Mutations in a nanobody designed against a DUF1330 domain-containing protein

The target was a DUF1330 domain-containing protein from Gammaproteobacteria.

Target sequence: MSKAYVLANVRVKDPARYKSSYQDHVGALVQKYHGTFLVRGGTKTDMENSFPYDRLIVIEFPSRQHAEDWYNDHDYQQLVTNAAPFIERTLVIIDGFTG

Starting nanobody, numbered sequentially along the chain: QVQLQESGGGLVQAGGSLRLSCAASGSIFRINYMGWYRQAPGKEREFVAGIFSEGFTLYADSVKGRFTISRDNAKNTVYLQMNSLKPEDTAVYYCAVEVELPDGTPGNDDGYRPYWGQGTQVTVSS

The two are predicted to dock like this:
């Protein structure tokens, strides 16, 4: 199976509440599904145009199914619900290049 | 660098109990998350239970009601109380720890992966 990637672009409206409701907890759920953070809100330099929001997240999963199972995990979805008032976000699952 | 030492594994009869421990030591700013994972021969490593610094817990469906995770922050130690053990619980159990970096982000000194212990064998005979 080819790897899959989650790309998320996030605006954090309330950093303290985002940290306590989501950021502090999500790592365990990514690990549950064998995901690895490749980018986790690192400093971004906009070389040509910008993403809509400042924060970028890239997570690598062993397969698309692992990424989908993570996204659909009921504990994970509770984190999404809890964090919703404190962020704006787009999130996609992308198949890896198998070239 | 963080070192993890698991203990408490062993051989036990079905229906029995074991208590696993994992002590974290080394250069630690703060421990955000401590968890237990297990791997049986020929299977992918699976999540068992996790506990966060504020006390919130997560459990795999297969262990809910039988296993209890707890932590002693003074000793940087996580425990897994395993009751009503079944042969299907036979596996190597690994401790994992995610630290908080000084800037407040969850992470590890060597990137974005948790630190892992070497594992402790649990064998449940029928």
């Amino acid at each position: 199976m080819s790897k899959a990637y989650v790309l998320a672009n996030v605006r954090v409206k309330d950093p303290a509440r985002y940290k306590s409701s989501y950021q502090d907890h999500v790592g365990a759920l990514v690990q549950k599904y064998h995901g690895t953070f490749l980018v986790r809100g690192g400093t971004k330099t906009d070389m040509e145009n910008s993403f809509p929001y400042d924060r970028l997240i890239v997570i690598e999963f062993p397969s698309r199914q692992h990424a989908e199972d993570w996204y659909n995990d009921h504990d994970y979805q509770q984190l999404v619900t809890n964090a919703a008032p404190f962020i704006e976000r787009t999130l996609v699952i992308i198949d890896g290049f198998t070239g | 660098q963080v070192q993890l030492q698991e203990s408490g594994g062993g051989l036990v009869q079905a229906g029995g109990s074991l208590r696993l421990s994992c002590a974290a030591s080394g250069s630690i700013f703060r421990i955000n998350y401590m968890g237990w994972y297990r791997q049986a021969p020929g299977k992918e490593r699976e999540f068992v239970a996790g506990i966060f610094s504020e006390g919130f817990t997560l459990y795999a469906d297969s262990v809910k009601g039988r296993f209890t995770i707890s932590r002693d922050n003074a000793k940087n130690t996580v425990y897994l109380q395993m009751n009503s053990l079944k042969p299907e619980d036979t596996a190597v159990y690994y401790c994992a720890v995610e630290v908080e970096l000084p800037d407040g982000t969850p992470g590890n000194d060597d990137g974005y992966r948790p630190y892992w212990g070497q594992g402790t064998q649990v064998t449940v005979s029928s």

Nothing was tested in the laboratory, and all structures and effects on binding were computed.

Round 1. Given Leu58 to Ser, Glu98 to Leu and Gly107 to Leu, the binder was predicted to bind far worse, with no reliable pose. In the starting parent, Leu58 (CDR2) packed against target Leu29 and Asp75, Glu98 (CDR3) formed a salt bridge with target Arg40, and Gly107 made no stable contact. The mutations removed both a hydrophobic side chain and a complementary charge, so their effects could not be separated.

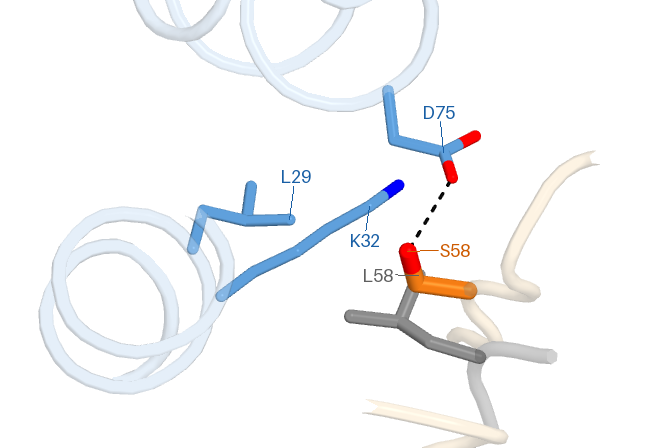
Leu58 to Ser near target Leu29, Lys32 and Asp75, with the old side chain gray, the new one orange and target residues blue. Dashes in these pictures mark polar contacts in a single prediction; the discussion ignores those that don't recur across predictions.

Round 2. With Phe52 to Arg in place, the modelled target was engaged far worse than by the parent, and the binder could not be placed with confidence. Phe52 (CDR2) had rested on His25 and Ala28 of a target helix. A flexible, charged side chain was probably a poor substitute for a flat ring there.

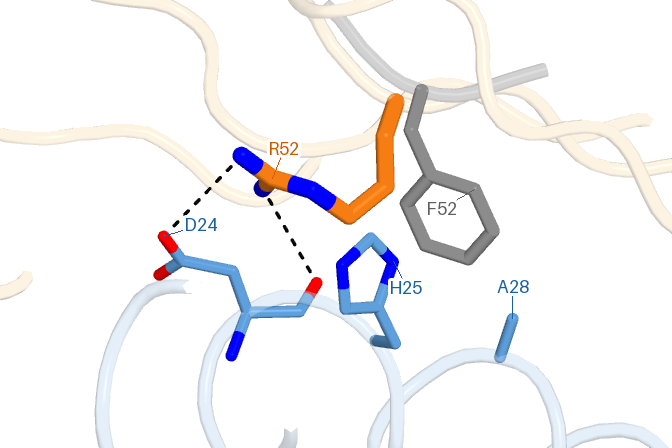
Phe52 to Arg near target Asp24, His25 and Ala28.

Round 3. In the Leu58 to Ala mutant, predicted binding was greatly diminished, and no dependable complex emerged. Alanine was presumably too short to reach target Leu29 and Asp75 as leucine had.

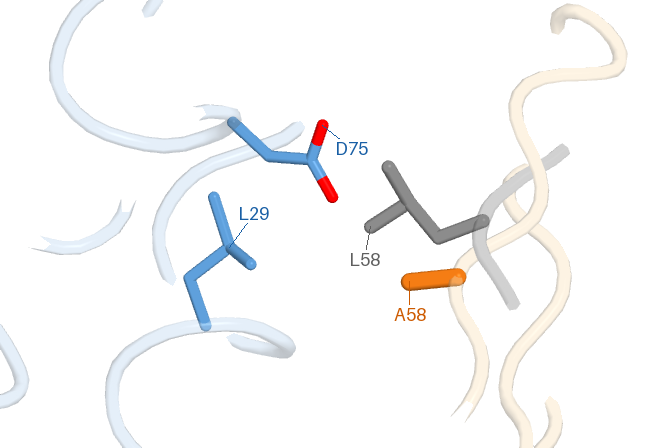
Leu58 to Ala near target Leu29 and Asp75.

Round 4. Relative to the parent, Leu58 to Phe seemed to strongly disfavor complex formation, again leaving the pose uncertain. Since both a smaller and a larger nonpolar residue had lost, the site by target Leu29 and Asp75 appeared to select for shape as well as hydrophobicity.

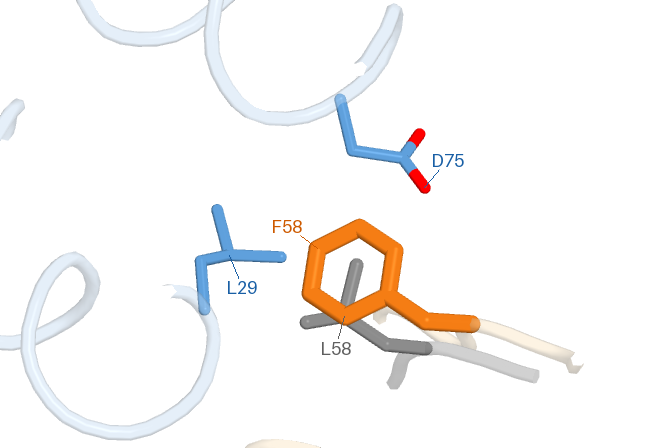
Leu58 to Phe near target Leu29 and Asp75.

Round 5. Tyr33 to His and Phe56 to Ile left the predicted hold on the target tighter, and this variant became the parent. His33 (CDR1) packed on target Ala28 as tyrosine had, whereas Ile56 (CDR2) only grazed target His25, on which phenylalanine had packed. Framework Tyr37 gained packing against target Lys32 and a hydrogen bond to its backbone. The benefit may have been indirect and could not be assigned to either mutation.

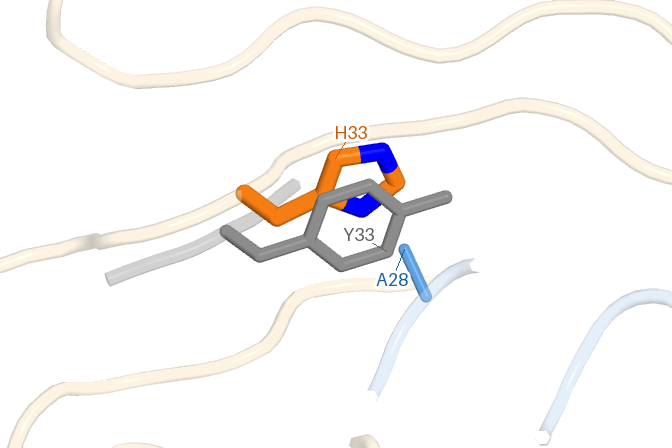
Tyr33 to His near target Ala28.

Round 6. When Asn32 to Phe, Phe52 to Leu and Gly111 to Arg were assessed, the binder was predicted to underperform the parent badly and had no trustworthy pose. Asn32 (CDR1) had hydrogen-bonded to the backbone of target Asp24, which a phenylalanine side chain cannot do. Leu52 lacked the ring that had covered target His25 and Ala28, and arginine added bulk where Gly111 had skimmed target Phe37. Any of these could have contributed.

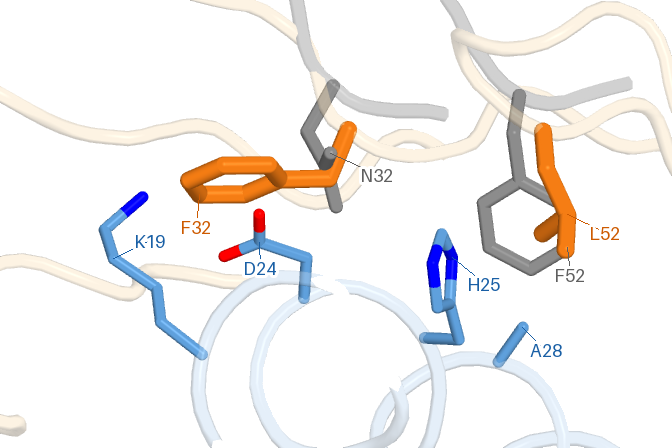
Phe52 to Leu and Asn32 to Phe near target Lys19, Asp24, His25 and Ala28.

Round 7. Given Arg113 to Lys, the binder was expected to bind about as well as before, and the parent was kept. Arg113 (CDR3) had only brushed target Thr36, and lysine made no lasting contact, consistent with a peripheral position. Binder Tyr112 gained packing on target Arg40, while binder Pro106 lost its backbone hydrogen bond to that residue.

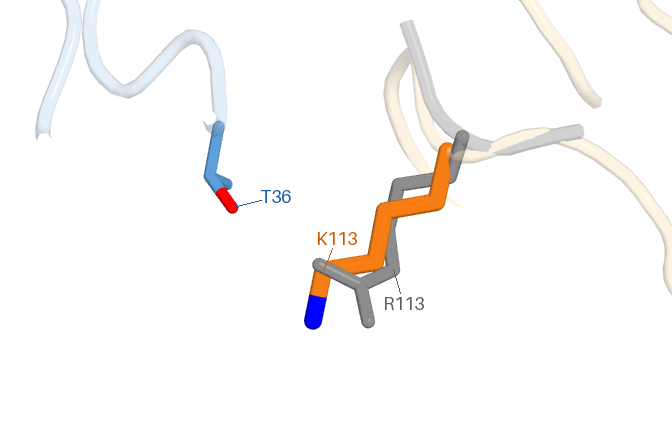
Arg113 to Lys near target Thr36.

Round 8. With Phe52 to Tyr and Arg113 to Asn in place, predicted engagement was far worse than the parent's, and no convincing pose was found. Because Arg113 had made so little contact, suspicion fell on the hydroxyl added beside target His25 and Ala28, although neither mutation was tested alone.

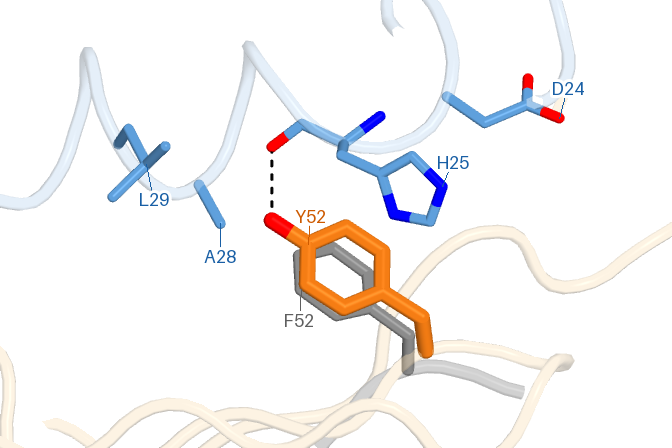
Phe52 to Tyr near target Asp24, His25, Ala28 and Leu29.

Round 9. In the Pro114 to Thr mutant, predicted binding was enhanced, making it the new parent. Threonine gave up the proline's packing on target Gln31, and the pose shifted. Binder Asp110 now hydrogen-bonded to target Gln23, packed on Arg40 and formed a salt bridge with Arg55. Hydrogen bonds were lost from binder Asn32, Gly104 and Pro106 to target Asp24, Lys19 and Arg40, respectively. Removing the rigid proline may have let CDR3 bring its aspartate to the arginines on the target's strands.

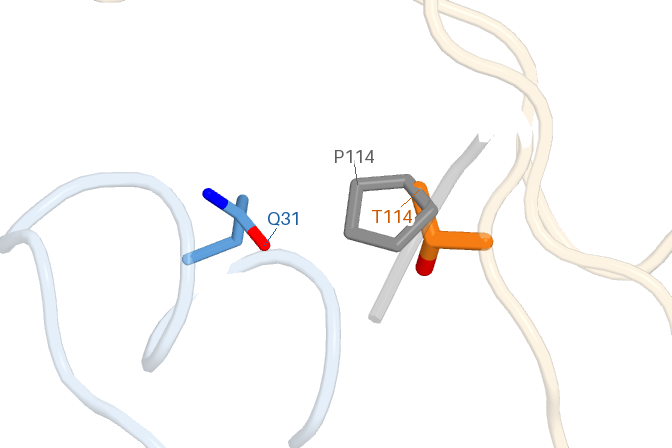
Pro114 to Thr near target Gln31.

Round 10. Relative to the parent, Glu54 to Asp with Leu58 to Phe appeared to strongly disfavor complex formation in the model. The pose moved, and the shorter Asp54 (CDR2) kept the hydrogen bond to target His25 but not the packing against it. Phe58 retained target Asp75 but lost Leu29. Round 4 suggested that the phenylalanine could have been enough to cause the decline.

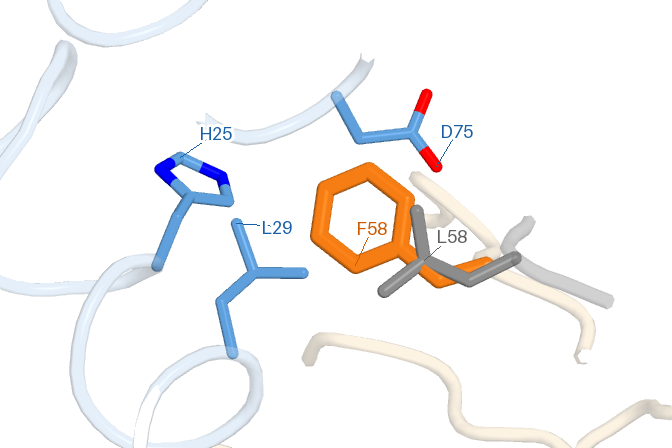
Leu58 to Phe near target His25, Leu29 and Asp75.

Round 11. Phe52 to Met left the computed hold far looser than the parent's. Methionine packed on target His25 but no longer on Ala28. Binder Glu44, Glu54 and Trp116 lost packing on target His34, His25 and Gln31, respectively, and new contacts with target Asp24, Gly27 and Gln31 did not compensate. A flexible nonpolar chain apparently could not replace the ring across this helix.

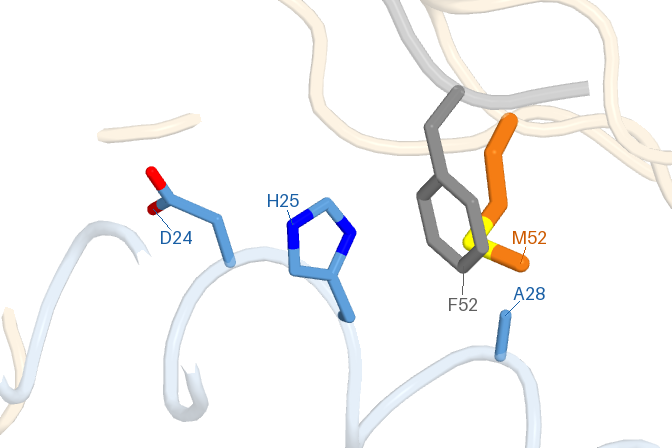
Phe52 to Met near target Asp24, His25 and Ala28.

Round 12. Assessed together, Leu58 to Phe and Tyr112 to Asn gave a binder predicted to underperform the parent. Phe58 made only glancing contact with target Ala28, Leu29 and Asp75. Tyr112 (CDR3) had packed on target Gln23, Asp24 and Arg40 and hydrogen-bonded to Asp24, whereas asparagine scarcely reached Arg40. Binder Asp110 lost its hold on target Gln23, Arg40 and Arg55. New salt bridges from binder Glu98 and Asp109 to the target arginines evidently did not offset these losses.

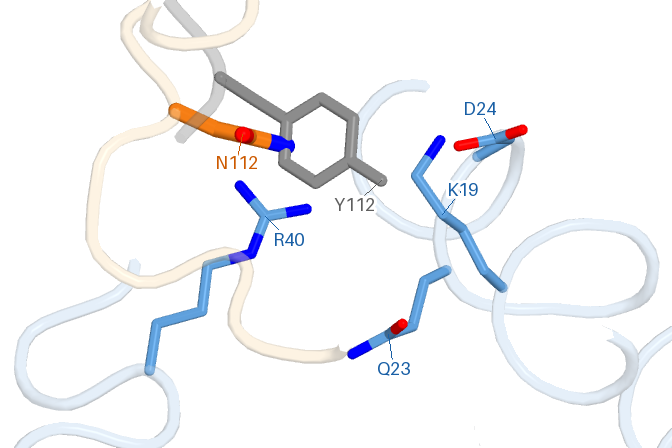
Tyr112 to Asn near target Lys19, Gln23, Asp24 and Arg40.

Round 13. Given Asn32 to Phe and Glu98 to Phe, the binder was expected to bind far worse, and its placement became unreliable. In the parent, Asn32 lay lightly against target Asp24, and Glu98 against Asp24, Gly27 and Ala28. Such slight contacts did not explain the loss, though the bulky rings may have crowded the helix.

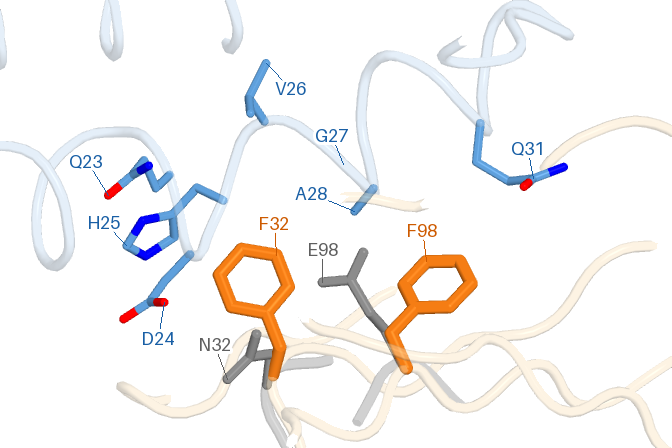
Asn32 to Phe and Glu98 to Phe laid onto the parent's pose, near target Gln23, Asp24, His25, Gly27, Ala28 and Gln31.

Round 14. With His33 to Phe in place, the modelled target was engaged about as well as by the parent, which was retained. Both rings packed on target Ala28, suggesting that histidine's polar atoms were dispensable. Binder Leu58 lost its packing on target Leu29 with no clear net penalty.

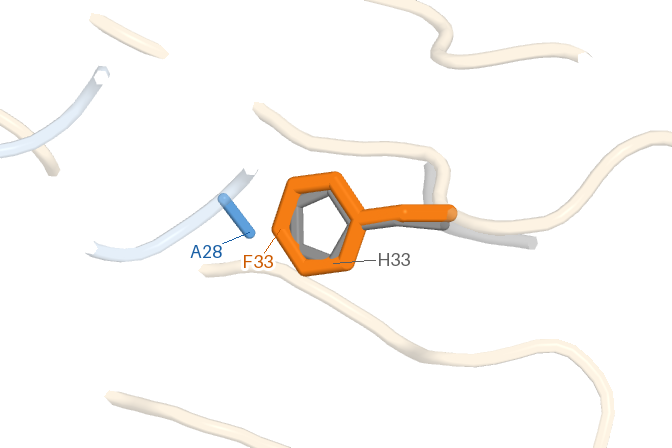
His33 to Phe near target Ala28.

Round 15. In the mutant combining Phe29 to Ser, His33 to Phe and Thr114 to Phe, predicted binding was enhanced, and it became the parent. Binder position 29 (CDR1) had no stable target contact before or after, Phe33 stayed on target Ala28, and Phe114 restored packing on target Gln31. Binder Tyr37 gained a hydrogen bond to the Ala28 backbone, and Glu98 a salt bridge with target Arg40, while Glu54 lost packing on target His25 and Leu58 on target Leu29. His33 to Phe alone had been neutral, so Phe114 was a plausible contributor, but it was never separated from Ser29.

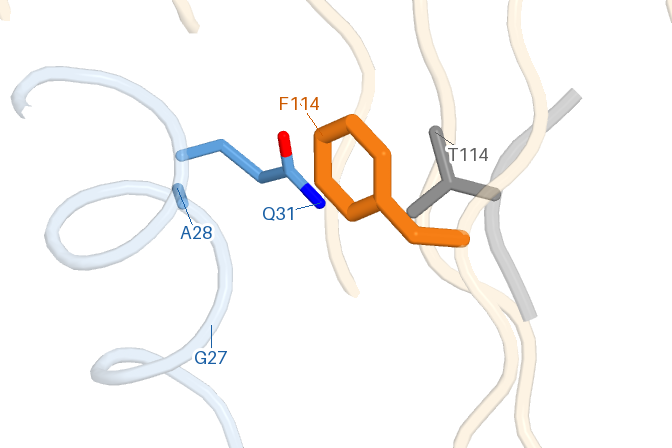
Thr114 to Phe near target Gly27, Ala28 and Gln31.

Round 16. Relative to the parent, Tyr112 to Trp seemed to strongly disfavor the predicted complex. Tryptophan still packed on target Asp24 and Arg40, but lost tyrosine's packing on Gln23 and its hydrogen bonds to Lys19 and Asp24. The bonds that binder Tyr37 and Glu98 had just gained also disappeared. This polar site probably needed a ring of tyrosine's size together with its hydroxyl.

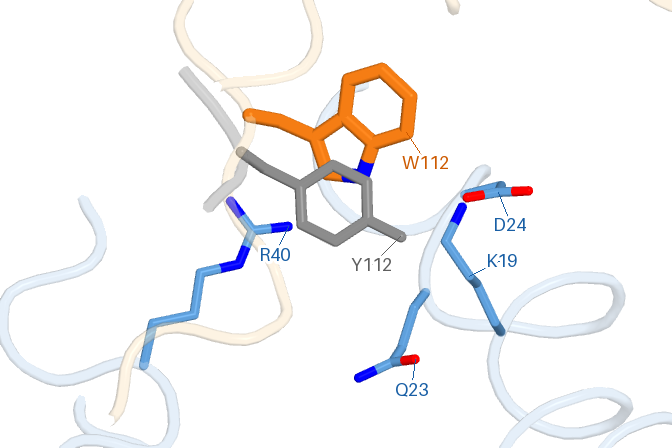
Tyr112 to Trp near target Lys19, Gln23, Asp24 and Arg40.

Round 17. Phe33 to Ile left the predicted hold looser than the parent's. Isoleucine still packed on target Ala28, and binder Leu58 regained target Leu29, but binder Tyr37 lost its hydrogen bond to the Ala28 backbone. A flat ring may have seated against the helix better than a branched side chain.

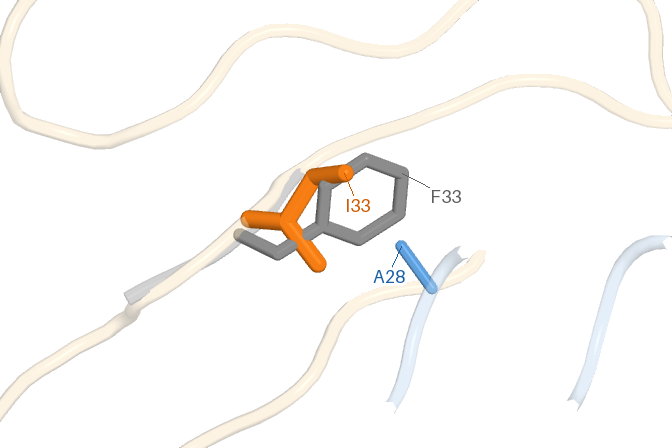
Phe33 to Ile near target Ala28.

Round 18. When Phe33 to Ser and Asp110 to Glu were assessed, the binder underperformed the parent in the prediction. The small serine hardly reached target Ala28. Glu110 kept the charge but only grazed target Arg40, losing the aspartate's packing and backbone hydrogen bond there, along with its bonds to Gln23 and Arg55. Binder Tyr37 again lost its bond to Ala28, and added packing on target His25, Gly27 and Lys32 did not make up the difference. Either mutation could have been responsible.

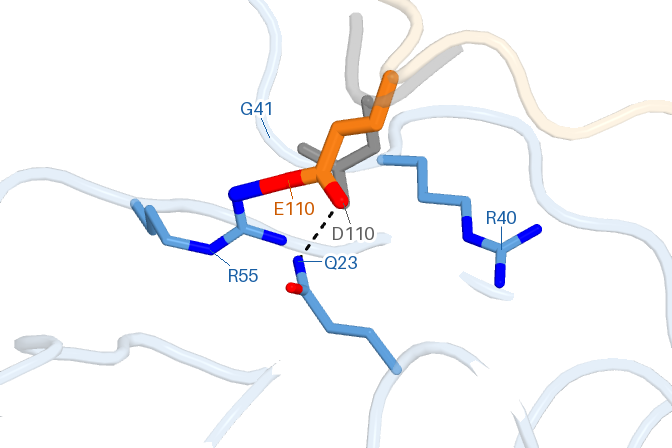
Asp110 to Glu near target Gln23, Arg40, Gly41 and Arg55.

Round 19. Given Phe52 to Asp and Asp109 to Asn, the binder was predicted to bind far worse than the parent. Asp52 kept target His25 but lost Ala28, and binder Glu54 lost its hydrogen bond to His25. Asp109 (CDR3) had only skirted target Arg40, Gly41 and Gly42, and asparagine brushed Arg40 alone. Binder Asp110 gained a salt bridge with Arg40. Earlier rounds pointed to loss of the Phe52 ring as the likelier cause.

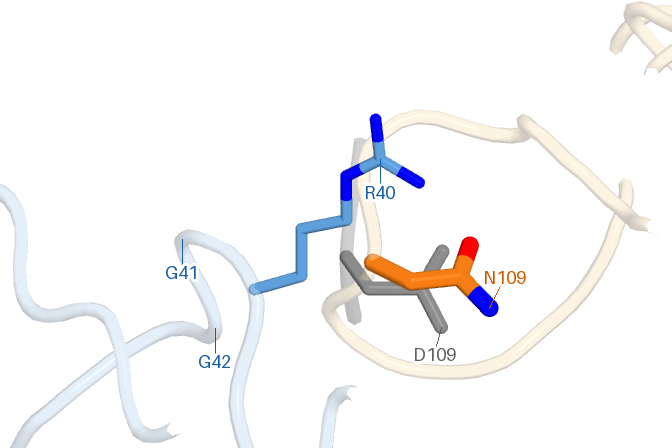
Asp109 to Asn near target Arg40, Gly41 and Gly42.

The best design was that of round 15, which differed from the start by Phe29 to Ser, Tyr33 to Phe, Phe56 to Ile and Pro114 to Phe. It was predicted to bind far better than the starting nanobody, with a confidently modelled interface.

Final sequence: QVQLQESGGGLVQAGGSLRLSCAASGSISRINFMGWYRQAPGKEREFVAGIFSEGITLYADSVKGRFTISRDNAKNTVYLQMNSLKPEDTAVYYCAVEVELPDGTPGNDDGYRFYWGQGTQVTVSS

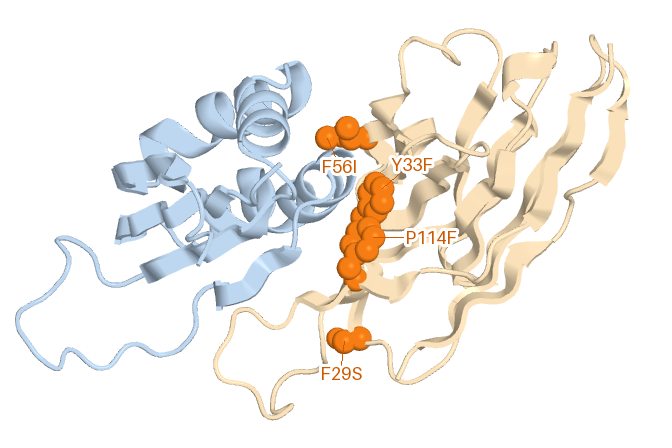
The whole final complex, with the target pale blue, the binder pale orange and side chains that differ from the start as orange spheres.

Against the target's helices, the predictions favored closely fitted packing: binder Phe52 over His25 and Ala28, an aromatic ring at position 33 on Ala28, and Leu58 by Asp75. At position 114 they preferred threonine to proline, and the best design placed phenylalanine on target Gln31. Framework residues Tyr37, Glu44, Arg45 and Phe47 extended the interface over target Ala28, Gln31, Lys32, His34 and His66, but were never varied.

On the charged part of the target, the predictions favored polar CDR3 side chains with the proper reach: Tyr112 bonded to target Lys19 and Asp24, Asp110 to Gln23 and Arg55, and Glu98 to Arg40. They disfavored every replacement tried at binder positions 52, 58 and 112, and nonaromatic residues at 33. Variants with phenylalanine at 32, a nonpolar residue at 98 or glutamate at 110 also fared worse, though only in combination with other mutations.